The starting design is an 84-residue helical minibinder, modelled against a DUF5666 domain-containing protein from Thermoflexus sp.

Target: MPSGSPPAEGSASSADEVLSLEGPVEAIIPGGYQVAGHRVRVSPDLDAEGPLPPGVYVTVIGSRAPDGGLIAESFEVLRRPEAEGEWEGVVEEALPHGYRVDGRQVLVLPTTALIGTPQVGQYVYLSGFEQPDHTILADSLIVLESP

Starting design: RRRYKSGRRNFKGLSVDEQFDNMFYLMMDKLMRIYDKFERRGISEEVLEQIEERMDALEEAYEAADRYMDYLDRNRERIYGRRR

Predicted complex (target, then binder):
């Protein structure tokens, strides 16, 4: 079996390798972005390739820093979120990082304008962006009525 | 009366700090549009007031964050003014 393990093998750090990471931008953070759950620092040499608001789906191309961090050297925008949209419905379930609303998983992000405290049975309005896996990254989630 | 710059959907050419500003403007614009839609729809004044309160809170947080980031930038430059 080849030892072509994923780049998670830290002992390969002696080789200068290009890394790629694919997924949605989840937040703008000091010095960079959070992409698909990973903190990505922006290289000091990074051009103005393009700003990356939350919801944009990207491939990050970069390298491993000597301290093990990921430094982005470019971002390739693969897709704007599938559909910017709005939805309304009943909160069916609270989830670890959001809610299920009329069968849709809704992710609440640090940037989500959360108005009210959604509870099961309440009717809500939300706006946001649907990801390829059909999860909605909410940019607003608003309780319209108490149960 | 709210008077915010319209955010740009195209973030082309923006620095990270400018992206942060632009996201604030886009969010405020979206909340104002939602408010107007809800008002026309007859959604309760309680919800409308909550939207306004959220916008006010967001504006305050944004202004504080912006001032703090600007402060850090200025202090960094002064501390390391010998960077070549």
């Amino acid at each position: 079996m080849p030892s072509g393990s994923p780049p998670a093998e830290g002992s390969a750090s002696s080789a200068d390798e290009v890394l790629s990471l694919e997924g949605p931008v989840e937040a703008i953070i000091p010095g960079g972005y959070q992409v698909a759950g990973h903190r990505v620092r922006v290289s000091p040499d990074l051009d103005a390739e393009g700003p990356l608001p939350p919801g944009v789906y990207v491939t990050v191309i970069g390298s491993r820093a000597p301290d093990g961090g990921l430094i982005a050297e470019s971002f390739e925008v693969l897709r704007r979120p599938e559909a910017e949209g709005e939805w309304e419905g009943v909160v069916e379930e609270a989830l670890p990082h959001g809610y299920r609303v009329d069968g849709r998983q809704v992710l609440v992000l640090p940037t989500t304008a959360l108005i009210g405290t959604p509870q099961v049975g309440q009717y809500v309005y939300l706006s946001g962006f649907e990801q390829p896996d059909h999860t909605i990254l909410a940019d607003s989630l608003i309780v319209l009525e108490s149960p | 009366r709210r008077r915010y710059k319209s955010g740009r959907r195209n973030f082309k050419g923006l620095s990270v700090d400018e992206q942060f500003d632009n996201m604030f403007y886009l969010m405020m614009d979206k909340l104002m549009r939602i408010y107007d839609k809800f008002e026309r729809r007859g959604i309760s004044e309680e919800v409308l007031e909550q939207i306004e309160e959220r916008m006010d809170a967001l504006e305050e947080a944004y202004e504080a964050a912006d001032r703090y980031m600007d402060y850090l930038d200025r202090n960094r430059e002064r501390i390391y003014g010998r960077r070549r």

The binder's first helix lies across the target's strands. Its Q19 hydrogen-bonds to target Y33, its M23 and M27 rest on target I28 and D139, and its I34 and F38 cover target Y125 and I142. Salt bridges link binder K30 to target E84 and D139, K37 to E86, and R41 to E88. From the second helix, V47 meets target L144, while Q50, I51 and R54 gather around target I115. Loop residue F11 lies against target P51.

All structures and binding changes here are computed, not measured, and reflect how a structure prediction model rates each variant's interface. Each trial mutates the binder's parent sequence, the best design so far, and is compared with it.

The first trial combines L14I, I34A and R41E, and is strongly disfavored by the calculation. The model cannot place this variant reliably, so only the old contacts offer clues. Alanine is too short to cover target Y125 and I142 as I34 does, and glutamate at binder position 41 would put a negative charge beside target E88, its former salt-bridge partner. Either could be costly. Binder L14 has no lasting contact to lose.

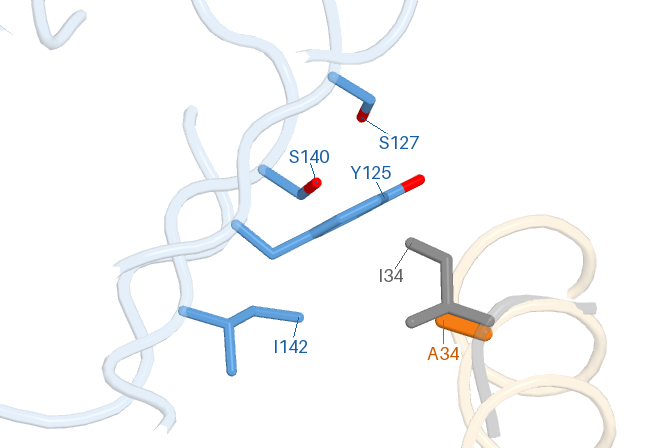
I34A is overlaid on the parent's pose near target Y125 and I142, with the old side chain gray, the new one orange and target residues blue. Here and below, any dashes link polar atoms that lie close in one sampled model; the text follows the consensus of the predictions, so the two can differ.

With L14R, Q19I and K30A, the calculation goes heavily against the variant, and its position on the target is uncertain. Isoleucine cannot make the hydrogen bond from binder Q19 to target Y33, and alanine removes the charge that pairs K30 with target E84 and D139. These losses plausibly outweigh the change at loop position 14.

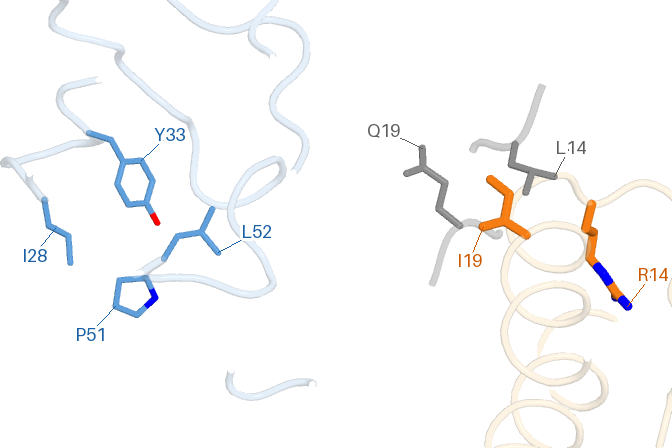
Q19I and L14R are shown with target I28, Y33, P51 and L52.

D17N, A65G and M69F together leave the prediction essentially unchanged. Binder position 17 stays out of contact. In the second helix, G65 grazes target P30 and the F69 ring settles against target P30 and G31. The added contact brings no net benefit, and the starting design remains the parent.

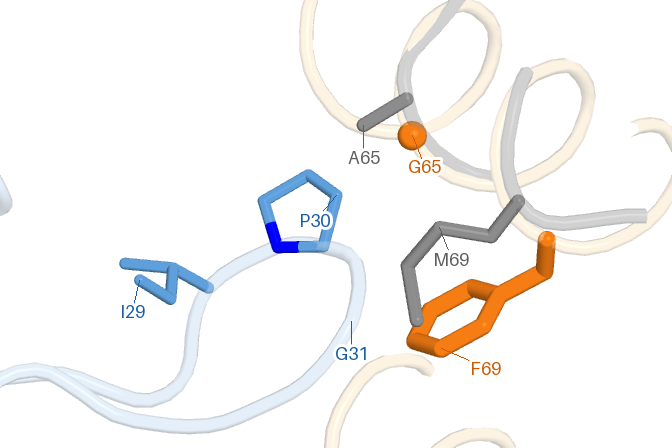
M69F and A65G appear near target I29, P30 and G31, with the old binder overlaid on the new pose.

The next trial, L14K, L31F and V47T, is disfavored by a wide margin. Binder L31 only brushes target A113 and I115, whereas F31 presses against A113 and I142. The more polar T47 gives up target L144 and just reaches V143, and K14 makes no lasting contact. Although binder K30 and R33 find new polar partners, the K30 and K37 salt bridges to target E84 and E86 disappear, as does the contact of F38 with target I142. The bulky ring may be crowding a patch that already fits.

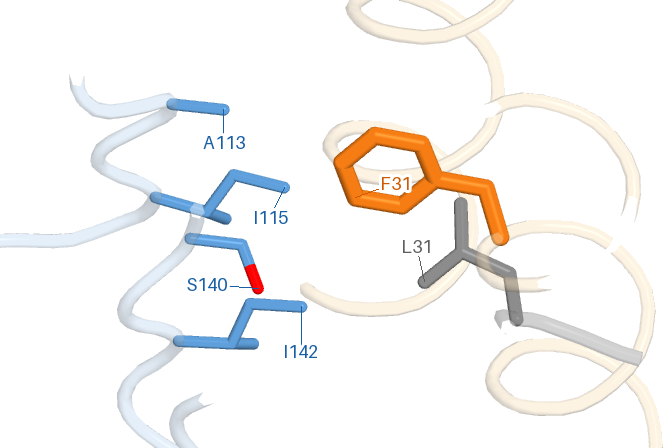
L31F is shown beside target A113, I115, S140 and I142.

The calculation also sharply disfavors F20N, K30R and R54M, yielding no dependable arrangement of the complex. Asparagine replaces a binder ring that lightly touches target I28, and methionine replaces the arginine lying over target A113 and I115. K30R keeps its positive charge, but the broader guanidinium group may fit poorly between target E84 and D139. The cause cannot be singled out.

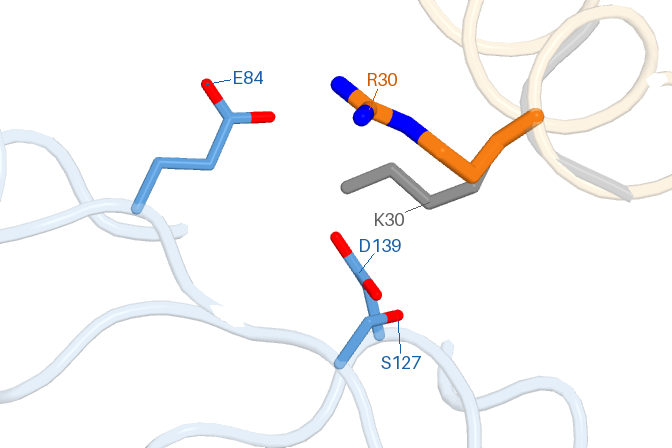
K30R is overlaid on the parent's pose among target E84, S127 and D139.

Q19A, K30Q and L31Q are strongly disfavored as a set, with no trustworthy pose. Binder A19 cannot hydrogen-bond to target Y33, and Q30 lacks the charge for salt bridges to target E84 and D139. Q31 would also bring a polar amide near hydrophobic target A113 and I115.

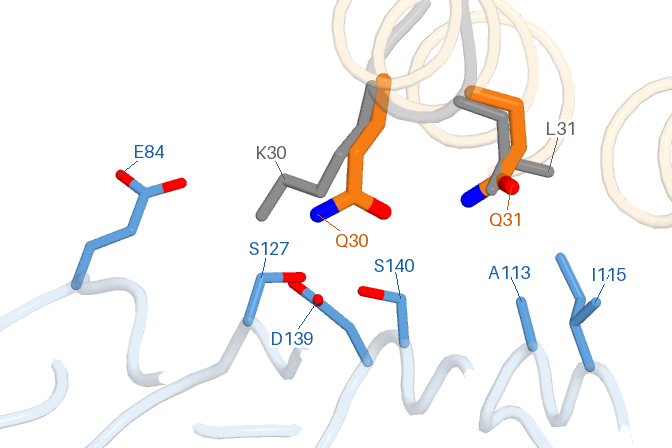
K30Q and L31Q are overlaid on the parent's pose near target E84, A113, I115, S127 and D139.

The combination of M27R, R54H and I79V is favored by the calculation. Where binder M27 rested on target D139, R27 lies along target T111 and hydrogen-bonds to its backbone, a bond methionine's side chain cannot donate. H54 keeps the contacts with target A113 and I115 using a compact ring. V79, in the third helix, makes light contact with target R41 and I71, and binder K30 gains a hydrogen bond to target S127. The new polar bonds are a plausible source of the gain, though no mutation is tested alone. All three pass into the new parent sequence.

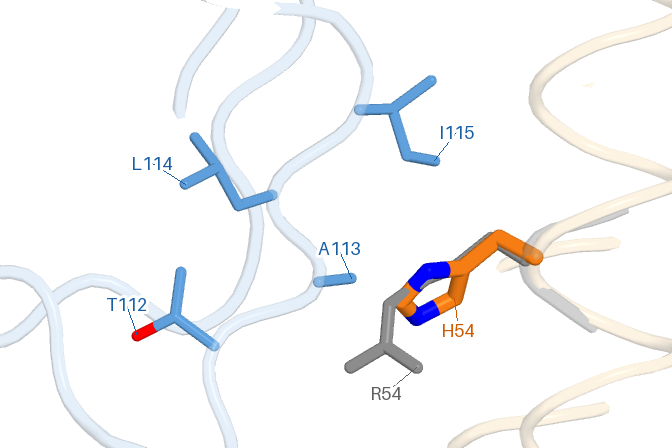
R54H is shown near target A113 and I115, with the old binder overlaid on the new pose.

Against this parent, R27L, K30G and R41Q are heavily disfavored, and the model finds no convincing placement. The binder loses three positive side chains: the one bonded to the backbone of target T111, the one linking target E84, S127 and D139, and the one paired with target E88. This acidic face probably needs such partners, and glycine may also loosen the helix.

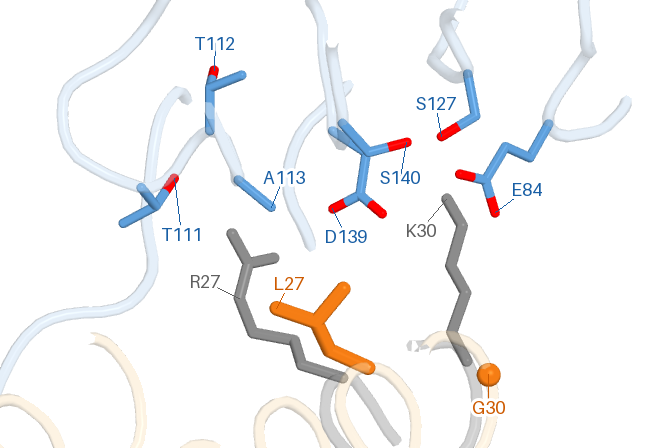
K30G and R27L are overlaid on the parent's pose near target E84, T111, S127 and D139.

The calculation is indifferent to S6A, Q50R and R76P. Binder position 6 stays clear of the target, and R50 skims target I115 much as glutamine does. P76 forfeits the parent's salt bridge to target D45, and binder Y80 leaves target R41, while binder V16 gains contact with target D47. The D45 bridge thus looks dispensable, and the parent is retained.

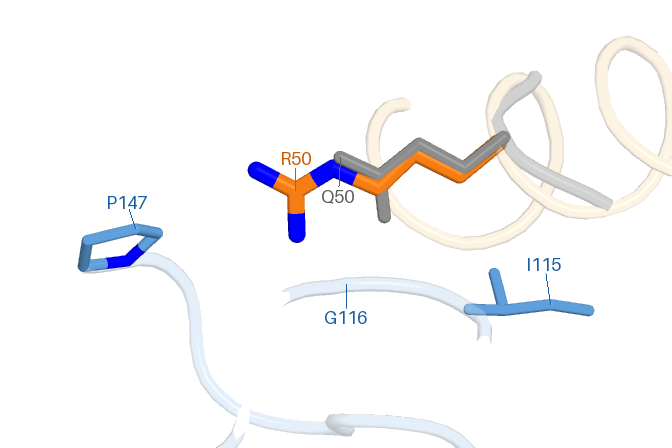
Q50R is shown with target I115, G116 and P147.

Q50P, I51R and V79L come out strongly disfavored, with the binder's placement unresolved. Proline lacks the backbone hydrogen a helix needs and may distort the second helix, while arginine introduces a charge where binder I51 lies against hydrophobic target I115. Both seem likelier causes than the modest enlargement at binder position 79, which only grazes target R41 and I71 in the parent.

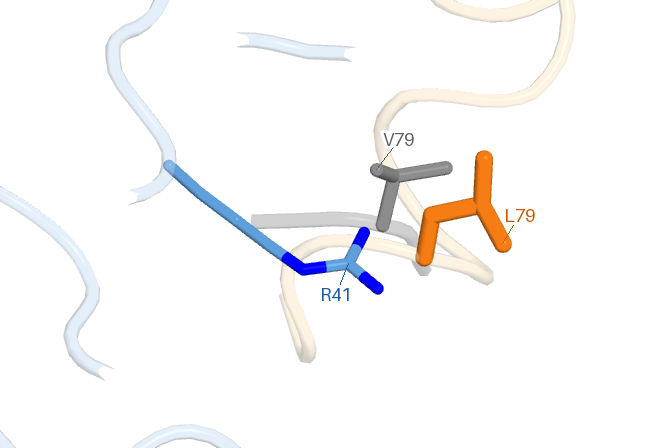
V79L is shown beside target R41.

The trial of F38Y, S44R and A65H is disfavored by the calculation. Binder Y38 hydrogen-bonds to target E88 and keeps Y125 and L144, but loses I142. R44, at a previously unengaged loop position, bonds to target S146, and H65 adds a bond to the backbone of target G31 while still touching P30. Further polar links form, yet binder F20 loses target I29 and P30, and R27 no longer lies along target T111. The extra hydrogen bonds apparently do not repay the lost packing.

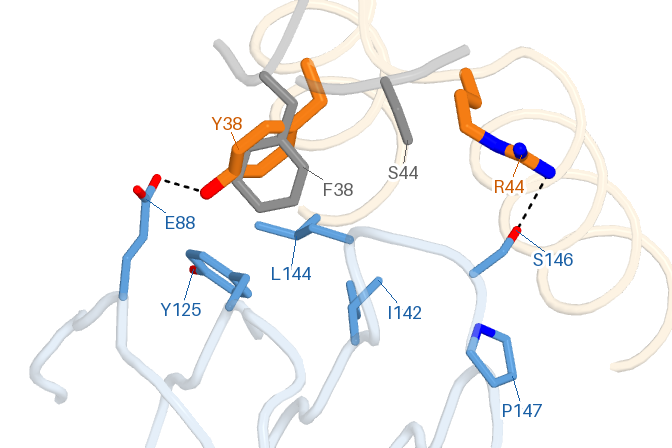
F38Y and S44R are shown with target E88, Y125, I142, L144 and S146.

The calculation favors F11W, M23D and Q50R. Binder F11 touches only target P51, whereas the larger indole of W11 spans I28, P51 and P53. Proline rings make good partners for aromatic faces. D23 retains methionine's contact with target I28, and R50 lightly touches target I115, V143 and E145. Because Q50R also appeared in a neutral trial, tryptophan is the more appealing explanation, although it is not isolated. All three mutations are carried forward.

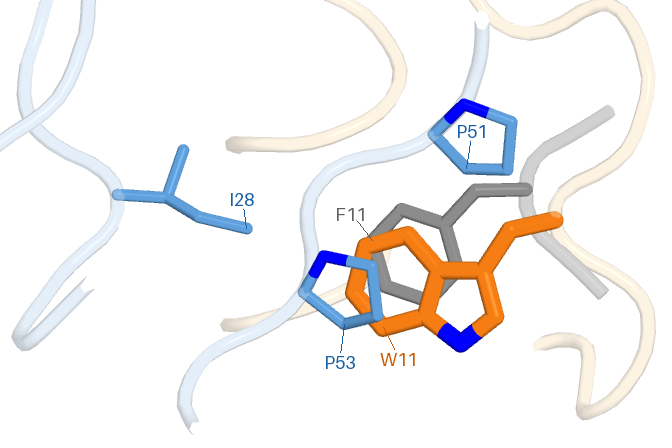
F11W is shown with target I28, P51 and P53.

D23W, M69F and G81M are disfavored relative to the updated parent. Binder W23 extends beyond target I28 to P54 and T111, F69 touches target P30 as methionine does, and M81 loses a faint contact with target P66. The binder shifts: R27 gains a bond to the backbone of target D139, but K30 stops nestling against that residue and Y80 leaves target S43 and P44. Bulk at position 23 may be displacing the helix.

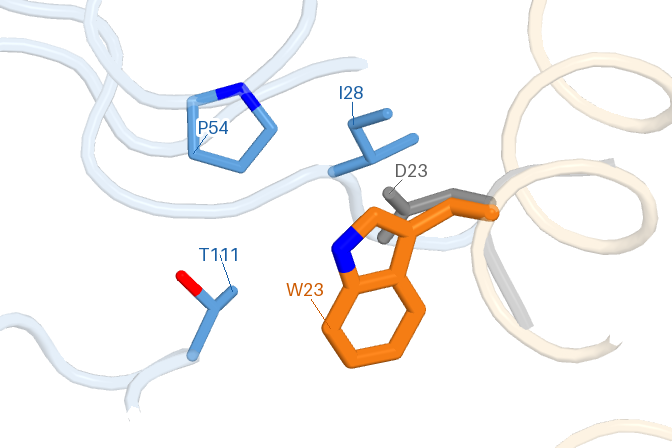
D23W is shown with target I28, P54 and T111.

A large predicted loss follows K12F, I51W and R76L. Binder F12, like the lysine, stays off the target. W51 reaches target I142 as well as I115, and L76 drops the bridge to target D45. The pose moves, bringing binder I43 onto target L144 but pulling V16 away from target G32, Y33 and V42. Since losing the D45 bridge was tolerated earlier, a wedging effect of tryptophan is the likelier cause.

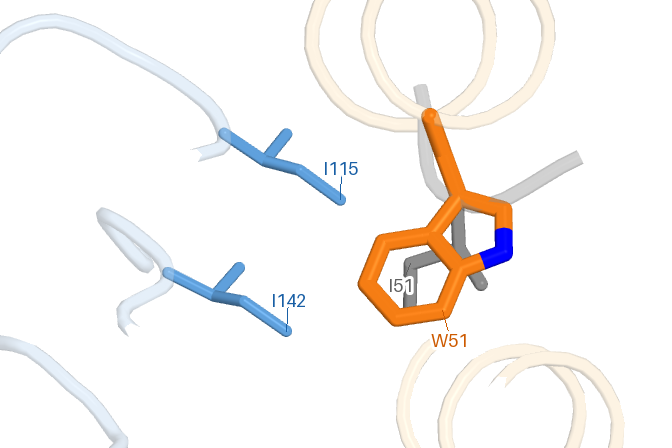
I51W is shown beside target I115 and I142.

S44P, E46R and E60R are neither favored nor disfavored. Binder positions 44 and 60 remain out of contact, and R46 loses glutamate's hydrogen bond to target S146. Elsewhere, binder Q19 bonds to the backbone of target G50 and R83 pairs with target D45. These exchanges seem to balance, and the parent stays.

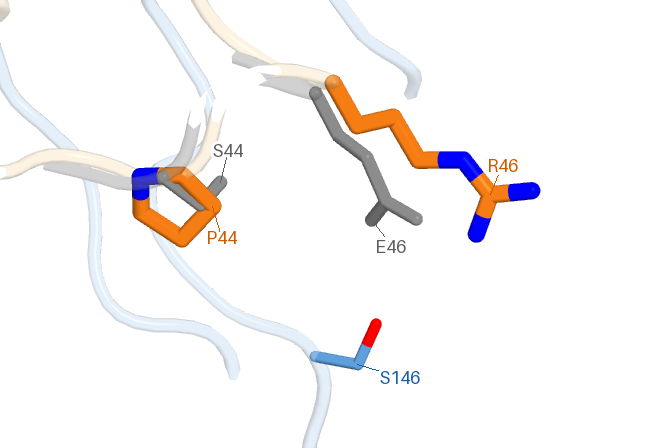
E46R and S44P are shown near target S146.

W11M, H54I and R83A are disfavored by the calculation. Binder M11 keeps target P51 but loses I28 and P53, consistent with a benefit from the broad ring. I54 still meets target A113 and I115, and position 83 has no lasting contact either way. The binder also loses the parent's salt bridge from R27 to target D139, along with the contacts of I34 with target I142 and V47 with target L144.

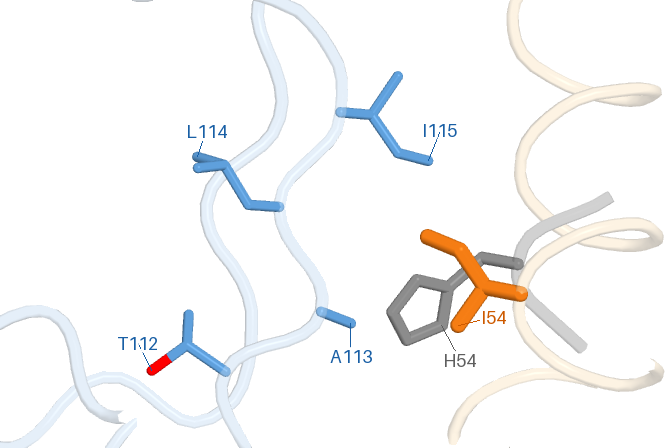
H54I is shown with target T112, A113, L114 and I115.

The best design overall is therefore the parent carrying F11W, M23D, M27R, Q50R, R54H and I79V. It is favored over the start, and its interface is predicted with confidence.

Final design: RRRYKSGRRNWKGLSVDEQFDNDFYLRMDKLMRIYDKFERRGISEEVLERIEEHMDALEEAYEAADRYMDYLDRNRERVYGRRR

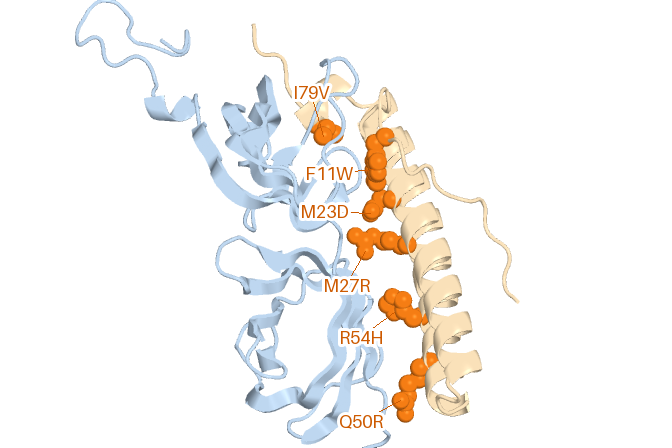
The final complex is shown with the target pale blue, the binder pale orange and side chains that differ from the start as orange spheres.

For this target, the predictions favor a first helix with positive side chains facing the acidic residues: binder R27 at target T111 and D139, K30 at E84, S127 and D139, K37 at E86, and R41 at E88. Every variant replacing K30 is strongly disfavored, even with arginine, though each carries other mutations. Hydrophobic contact is the other requirement, with binder I34 and F38 on target Y125 and I142, V47 on L144, and I51 on I115, beside H54. At the other end, the predictions favor a broad aromatic residue at binder position 11 over target I28, P51 and P53, supported by V16 and F20 and by the hydrogen bond from Q19 to target Y33.

They weigh against removing those positive charges, putting polar groups on the hydrophobic patch, and forcing large rings into binder positions 23, 31 or 51. In these models, a new contact tends to help only when the existing ones stay seated.